Reshaping a minibinder for lumazine synthase

The target is 6,7-dimethyl-8-ribityllumazine synthase from Gemmatimonas aurantiaca: MAEFSGEPRGEGRRIVVVASRFNEGVTVPLAEGAVSALVGKGVAFDNIDVLWVPGAWELPVAVRRALSSERYDAAVAVGAVIRGDTPHFDIVAGETARGLMEASRDFDVPVTLGLLTTDTLEQAEARAGGVHGNKGADAALAALEVLDLFDRALPANDYDEDGE

The starting binder has 67 residues: RILFPILLSIAQEQGEKGIDMAKSVLKKFGFTEELQEEAIKAYKEFLETGNEEKFEEKVEKVSEANQ

The predicted pose of the binder on its target:
Amino acid sequence: MAEFSGEPRGEGRRIVVVASRFNEGVTVPLAEGAVSALVGKGVAFDNIDVLWVPGAWELPVAVRRALSSERYDAAVAVGAVIRGDTPHFDIVAGETARGLMEASRDFDVPVTLGLLTTDTLEQAEARAGGVHGNKGADAALAALEVLDLFDRALPANDYDEDGE
Amino acid sequence: RILFPILLSIAQEQGEKGIDMAKSVLKKFGFTEELQEEAIKAYKEFLETGNEEKFEEKVEKVSEANQ
């Protein structure tokens, strides 16, 4: 039995961070956490792009457009959807997550989830904190780990070009 | 505002080896060579002391001087 895991190594990686503006008090810190984690792990600053979209609903289409350009090795999606008094929350959160998973599957690259879906704004703020926890940073590190895992265990020559 | 979190992350993850990357980030933010040197001095002091709050204060001061 062979066992593999990746390390969050950023050297040579090209990453797009796609962030929603809605709930900026949360999503700006999420995007900052993601970028800081990427640079800290060795992603060159020029190899990081940040795309700002209006809301979580627009995250999947922006990620798909970015990945179709073939300029990026992975995408990190960040956003916040806070529960209201209608079923709007469930629709936005569910369809956004599904669209992000579909983009990852369709392009065969990591699309990691820094989308907060919480009952209250305070819950989201607690998970978009700087030095104690940042879901955007966690998502960025996960992207790097998966890329490194693939390099170690599943190198591109067998699957990247048609790896469905 | 995003500058300090980036510099802190580089310092915590890369230590002294991160100085070249930190300089590259400062250059991209439009800092003069003099202000880059001030920010790198603060970076090195943080590596020695671990004083994150002082590091942030110095980076903010340098950022204000660059405006």
């Amino acid at each position: 039995m062979a066992e593999f895991s990746g390390e969050p190594r950023g050297e040579g990686r090209r990453i797009v961070v796609v962030a929603s503006r809605f709930n900026e008090g949360v999503t700006v810190p999420l995007a900052e956490g993601a970028v800081s984690a990427l640079v800290g792990k060795g992603v060159a600053f020029d190899n990081i792009d940040v795309l700002w979209v209006p809301g979580a609903w627009e995250l999947p289409v922006a990620v798909r457009r970015a990945l179709s350009s073939e300029r990026y090795d992975a995408a990190v999606a960040v956003g916040a959807v806070i529960r209201g008094d209608t079923p709007h929350f469930d629709i936005v959160a569910g369809e956004t997550a599904r669209g992000l998973m579909e983009a990852s599957r369709d392009f065969d690259v990591p699309v990691t989830l820094g989308l907060l879906t919480t009952d209250t704004l305070e819950q989201a703020e607690a998970r978009a904190g700087g030095v104690h926890g940042n879901k955007g940073a966690d998502a960025a590190l996960a992207a790097l780990e998966v890329l490194d895992l693939f390099d170690r265990a599943l190198p591109a020559n067998d699957y990247d070009e048609d790896g469905e | 505002r995003i500058l300090f979190p980036i510099l802190l992350s580089i310092a915590q993850e890369q230590g002294e080896k991160g100085i070249d990357m930190a300089k590259s980030v400062l250059k991209k933010f439009g800092f003069t060579e003099e202000l880059q040197e001030e920010a790198i001095k603060a970076y090195k002091e943080f590596l020695e002391t671990g004083n994150e709050e002082k590091f942030e204060e110095k980076v903010e001061k340098v950022s204000e001087a660059n405006q």

The site is a mostly helical stretch of the target, from Pro29 to Asp46, with a loop at Gly42 and Val43. It offers nonpolar side chains at Val35, Val39 and Phe45, and charges at Glu32, Lys41 and Asp46. The binder meets it with its first two helices. Every structure and outcome here comes from prediction, and no binding has been measured. Swaps always refer to the binder, and each design is compared with the working design, the best so far.

1. With p.Ile2Lys, p.Ser9Thr, p.Met21Phe and p.Glu52Tyr, predicted affinity is far lower. Originally, binder Ile2 touches target Glu32 and Val35, Ser9 hydrogen-bonds to the target's Ser36 backbone, and Met21 lies against target Val39 and Gly42. The variant has no reliable placement, so the loss can't be traced to any one swap.

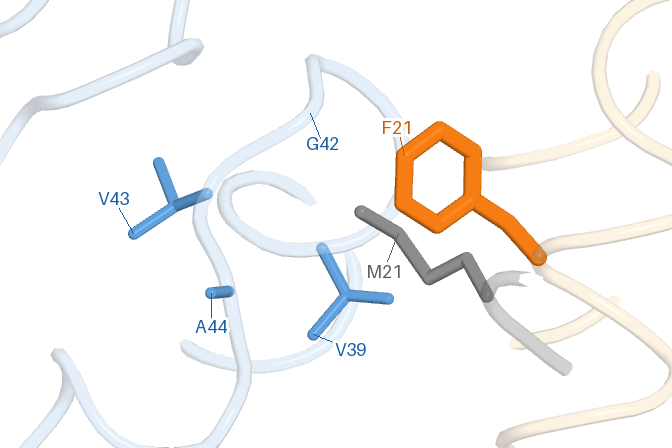
The p.Met21Phe swap near target Val39 and Gly42, with the old side chain gray, the new one orange and target residues blue. In every panel, a dashed line is a polar contact in that particular model; the text goes by what most predictions agree on, which may be fewer bonds.

2. Pairing p.Ser9Thr with p.Gln14Asp sends computed binding sharply down, leaving no dependable pose. Both original residues hydrogen-bond to target backbone, Ser9 at Ser36 and Gln14 at Val39 and Gly40. Aspartate is shorter than glutamine and normally can't donate a hydrogen bond, while threonine's extra methyl may crowd the helix.

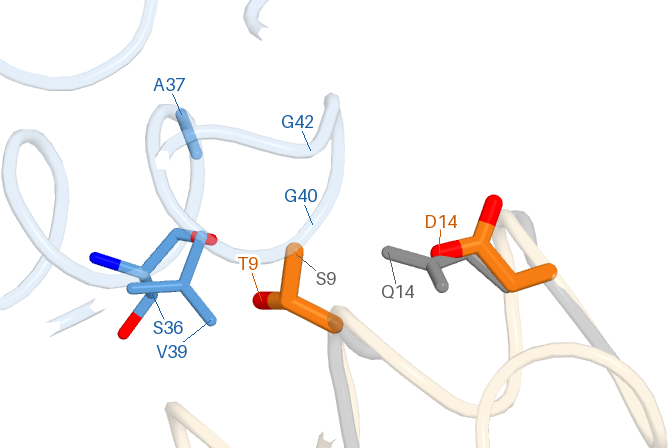
The p.Ser9Thr and p.Gln14Asp swaps, overlaid on the earlier pose, beside target Ser36, Val39 and Gly40.

3. The combination of p.Ile6His, p.Ser9Asn, p.Gln14Met and p.Phe29Met comes out far behind in the prediction. Binder Ile6 had nestled among target Val35, Ser36, Val39 and Phe45, a largely greasy patch that may suit polar histidine poorly. Methionine at 14 also gives up side-chain hydrogen bonding. With the pose uncertain, these remain guesses.

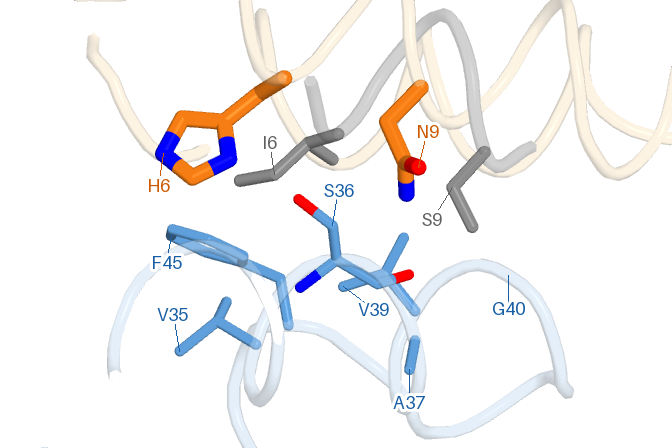
The p.Ile6His and p.Ser9Asn swaps near target Val35, Ser36, Val39 and Phe45.

4. With p.Phe29Met alone, the modelled interface improves. Old and new side chains both rest on target Phe45, so the contacts don't explain the gain, though flexible methionine may fit the ring more comfortably. This swap was probably not the trouble in design 3, and it enters the working design.

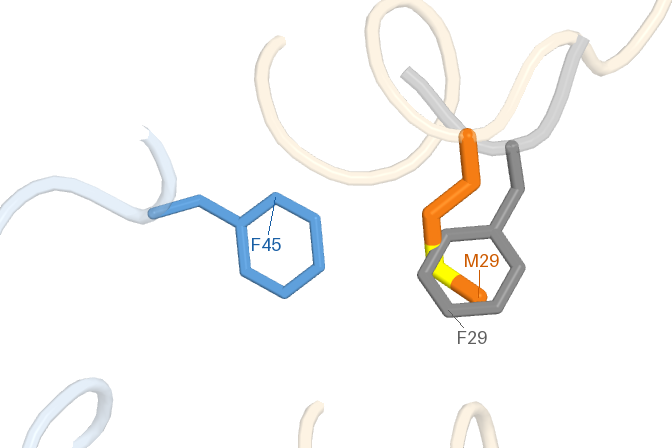
The p.Phe29Met swap next to target Phe45.

5. For p.Gln14Lys, p.Met21Arg and p.Lys28Leu, the predicted effect is strongly negative, and no convincing complex forms. Leucine can't keep binder Lys28's salt bridge to target Asp46. Arginine puts a charge where Met21 covered target Val39, and lysine replaces the amide that bonded to the target's Gly40 backbone. Any of these could matter.

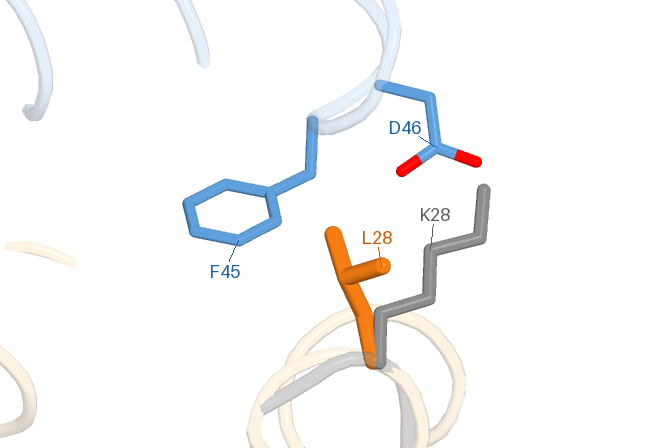
The p.Lys28Leu swap, overlaid on the earlier pose, with target Phe45 and Asp46.

6. On its own, p.Glu13Lys makes predicted affinity much lower. Binder Glu13 had leaned on target Gly40 and formed a salt bridge with target Lys41; now the binder finds no reliable position. Repulsion between the two lysines is the likely reason.

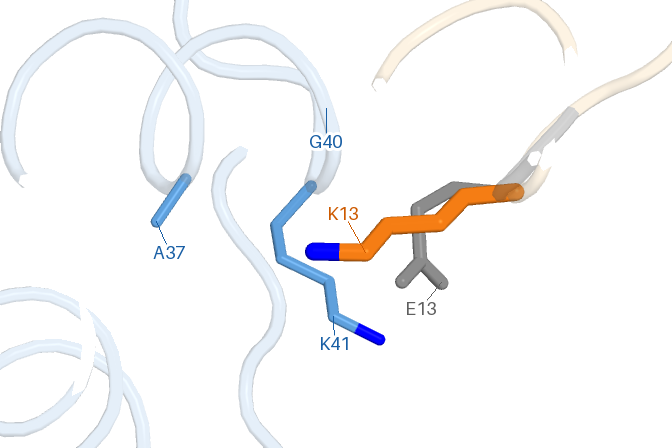
The p.Glu13Lys swap near target Gly40 and Lys41.

7. Together, p.Ile2Leu and p.Glu13Asn come out ahead in the prediction. Binder Asn13 stays against target Gly40 and Lys41, trading the salt bridge for a hydrogen bond to Lys41. Leu2 keeps touching target Glu32 but lets go of Val35. Either swap could supply the gain, but a neutral polar partner seems sufficient for Lys41. Both are carried forward.

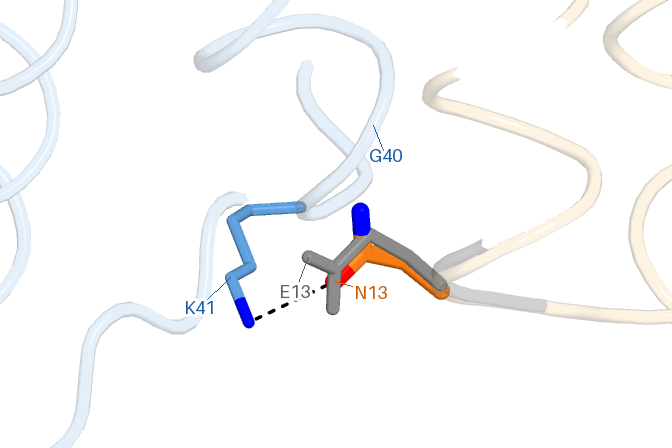
The p.Glu13Asn swap beside target Gly40 and Lys41.

8. Under p.Arg1Gln, p.Ile6Leu and p.Asn13Gly, the modelled interface deteriorates badly. Binder Leu6 actually reaches further than isoleucine did, adding target Val35 and Phase-adjacent contact with Phe45, while position 1 loses only a faint touch on target Glu32. But Gly13 loses target Lys41 and merely grazes Gly40, and the hydrogen bonds from binder Ser9 and Gln14 disappear. Extra packing apparently doesn't make up for those polar contacts.

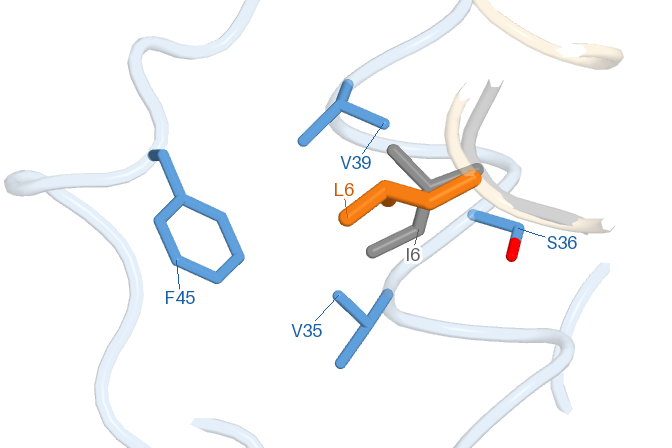
The p.Ile6Leu swap among target Val35, Ser36, Val39 and Phe45.

9. Computed binding goes up with p.Ile10Leu, p.Ser24Asp, p.Glu37Pro and p.Lys54Leu. Only position 10 makes steady contact: isoleucine touched target Val39, and leucine, which branches further from the backbone, also covers Gly40. Binder Gln14 loses a hydrogen bond to target Val39 but keeps the one to Gly40. Leu10 is a plausible contributor, though the others could act through the fold. All four join the working design.

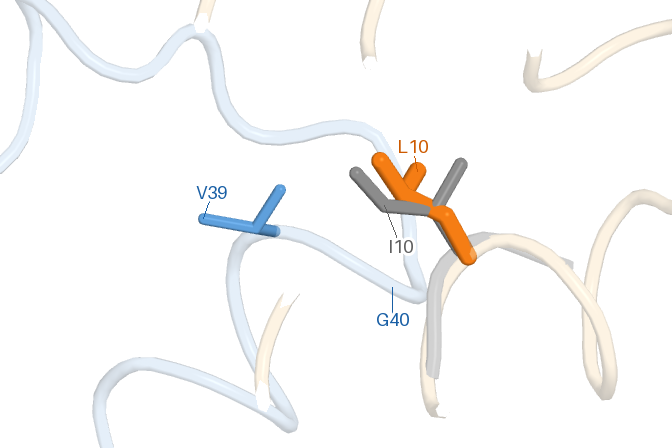
The p.Ile10Leu swap against target Val39 and Gly40.

10. Combining p.Leu10Phe, p.Asn13Gly and p.Gln14Arg has a strongly negative predicted effect, with no trustworthy pose. All three original residues converge on target Gly40. Glycine removes the side chain that bonded to target Lys41, and the bulkier phenylalanine and arginine may not fit so close to the target's backbone.

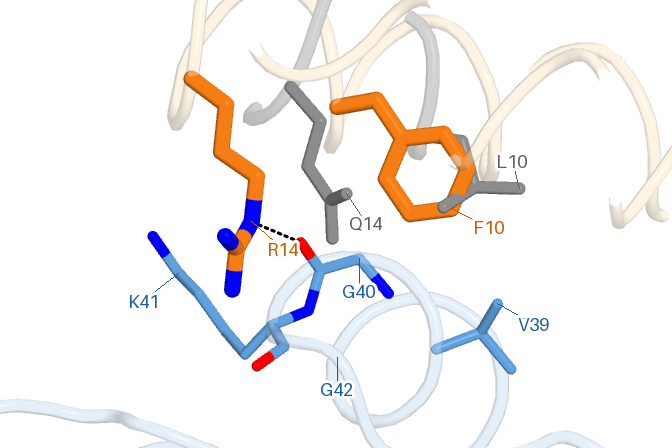
The p.Gln14Arg and p.Leu10Phe swaps near target Val39, Gly40 and Lys41.

11. The single swap p.Leu10Tyr falls far behind in the prediction. Tyrosine still touches target Val39 but loses Gly40, and the binder shifts. Its Asn13 parts from target Lys41, and its Gln14 no longer bonds to target Gly40. The ring seems too large for this spot, dislodging the neighbouring polar contacts.

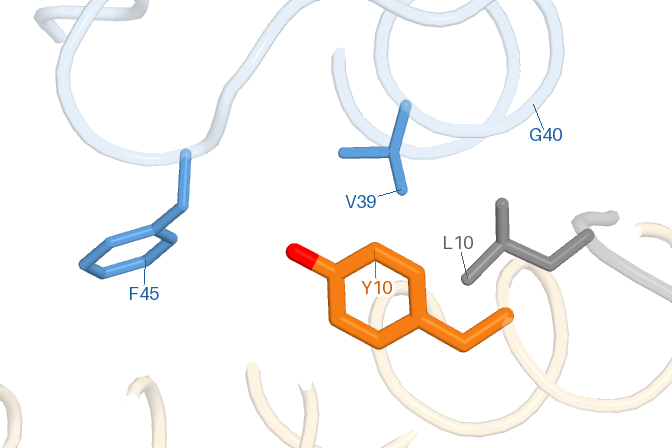
The p.Leu10Tyr swap with target Val39, Gly40 and Phe45.

12. Predicted affinity is much lower with p.Ile6Lys and p.Gln14Ile, and the binder's placement becomes uncertain. Lysine brings a charge to where binder Ile6 sat on target Val39 and Phe45, while isoleucine at 14 can't hydrogen-bond to target Gly40 through its side chain. Either mismatch might be enough.

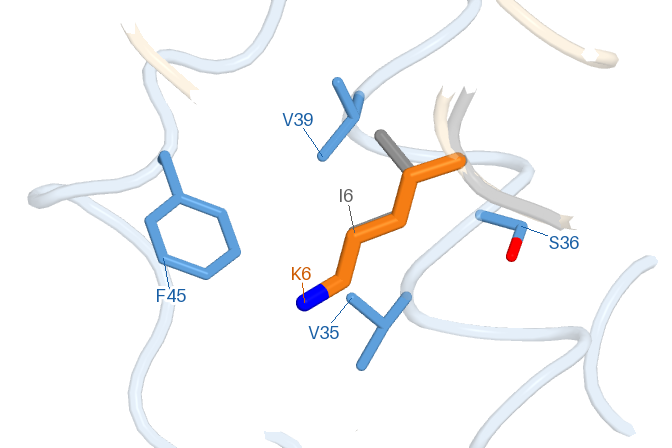
The p.Ile6Lys swap, overlaid on the earlier pose, near target Val35, Val39 and Phe45.

13. With p.Leu2Phe, p.Gln14Met, p.Glu16Pro and p.Val25Leu, computed binding goes steeply down. Larger side chains replace binder Leu2, on target Glu32, and Val25, on target Phe45, and the Gln14 amide is gone again. Binder Glu16 had no steady contact. No clear pose emerges to separate these effects.

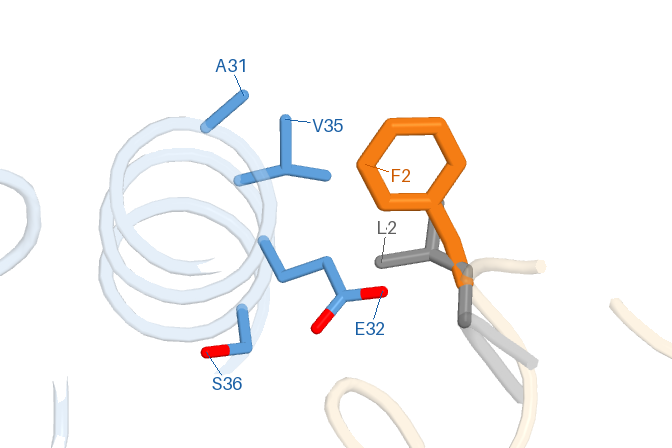
The p.Leu2Phe swap near target Glu32 and Val35.

14. The swap p.Leu2Pro leaves predicted affinity about the same. Proline touches target Glu32 as leucine did, although binder Ile6 slips off target Phase45. Proline is often tolerated in a helix's first turn, which may explain the mild response. The working design keeps leucine.

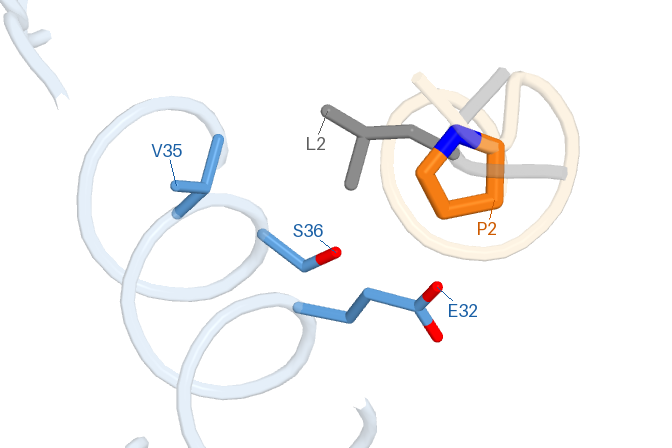
The p.Leu2Pro swap beside target Glu32, Val35 and Ser36.

15. With only p.Gln14His, the modelled interface deteriorates markedly. Histidine preserves the hydrogen bond to the target's Gly40 backbone, yet binder Met21 loses its hold on target Val39 and Gly42. The bond alone is evidently not enough; glutamine's slim, flexible shape may be what lets the second helix settle alongside.

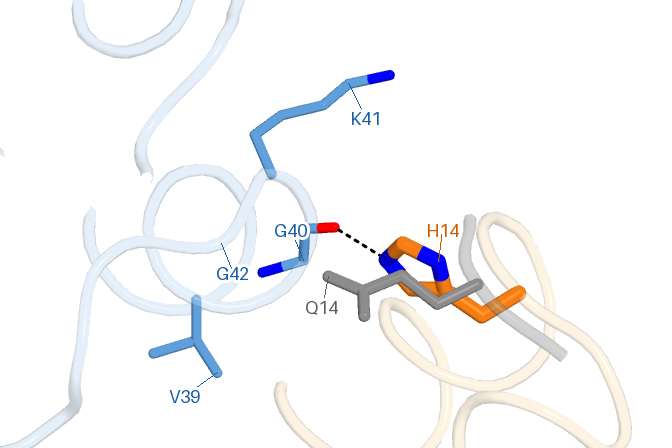
The p.Gln14His swap near target Val39, Gly40 and Gly42.

16. The set p.Ile6Gln, p.Ser9Trp, p.Gln14Thr and p.Val25Ile comes out far behind in the prediction, without a credible pose. Tryptophan is probably too big for the space where binder Ser9 meets target Ser36, and threonine may be too short to reach target Gly40. Positions 6 and 25, which both touched target Phe45, change too, so the blame can't be assigned.

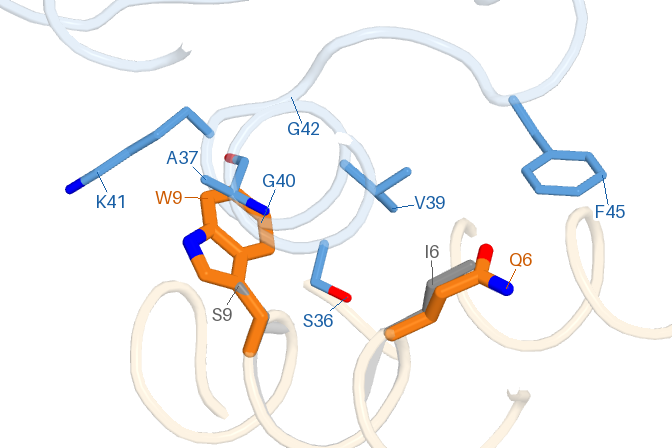
The p.Ser9Trp and p.Ile6Gln swaps, overlaid on the earlier pose, near target Ser36, Val39 and Phe45.

17. For p.Leu2Val with p.Leu10Asn, computed binding drops steeply and the pose is unresolved. Position 2, beside target Glu32, has already accepted isoleucine, leucine and proline. Suspicion therefore falls on position 10, where polar asparagine replaces the leucine that covered target Val39 and Gly40, although neither swap is tested alone.

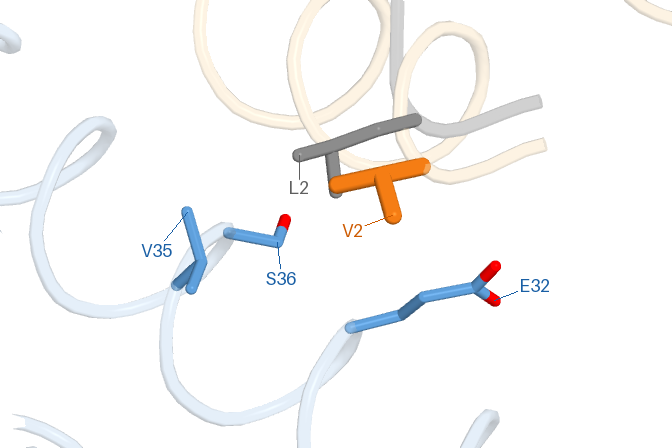
The p.Leu2Val swap near target Glu32, Val35 and Ser36.

18. With p.Arg1Ser, p.Pro5Lys and p.Lys27Glu, the predicted effect is positive. Binder Pro5 only brushed target Ser36, whereas Lys5 forms a salt bridge with target Glu32. Positions 1 and 27 make no steady contact before or after. The new charge pair is the most visible explanation, though removing proline may also steady the helix. All three swaps are kept.

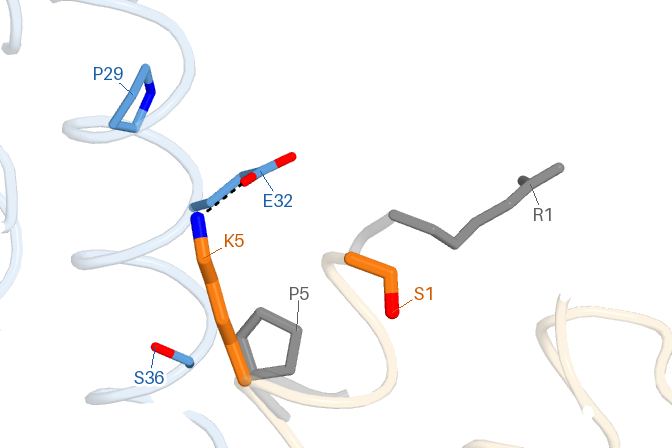
The p.Pro5Lys and p.Arg1Ser swaps near target Pro29, Glu32 and Ser36.

Design 18 is the best overall, far ahead of the start in the prediction and with a confidently modelled interface. It collects the swaps from designs 4, 7, 9 and 18: SLLFKILLSLAQNQGEKGIDMAKDVLEKMGFTEELQPEAIKAYKEFLETGNEELFEEKVEKVSEANQ

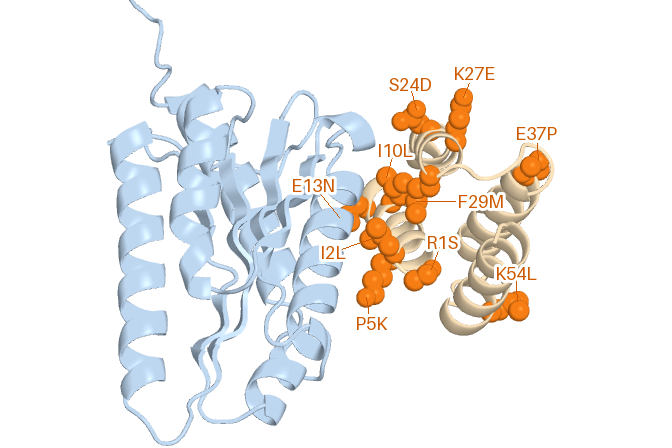
The whole final complex, with the target pale blue, the binder pale orange and side chains that differ from the start as orange spheres.

For this target, the predictions favor a nonpolar core of moderately sized side chains. Binder Ile6, Leu10 and Met21 gather around target Val39, while Ile6, Val25 and Met29 cover target Phe45. At 29, methionine does better than phenylalanine. At the edge, Leu2 touches target Glu32 and Val35, a position that seems more forgiving.

Around that core, the predictions favor small Ser9 bonding to the target's Ser36 backbone, Gln14 bonding to its Gly40 backbone, and Asn13 partnering its Lys41. Binder Lys5 and Lys28 flank the interface, pairing with target Glu32 and Asp46.

The clearest things to avoid, each shown by a single swap, are lysine at 13, tyrosine at 10 and histidine at 14. Designs with polar or charged residues at 6 or 10, anything larger than serine at 9, glycine at 13 or other replacements for Gln14 also do badly in the predictions, though always alongside other swaps.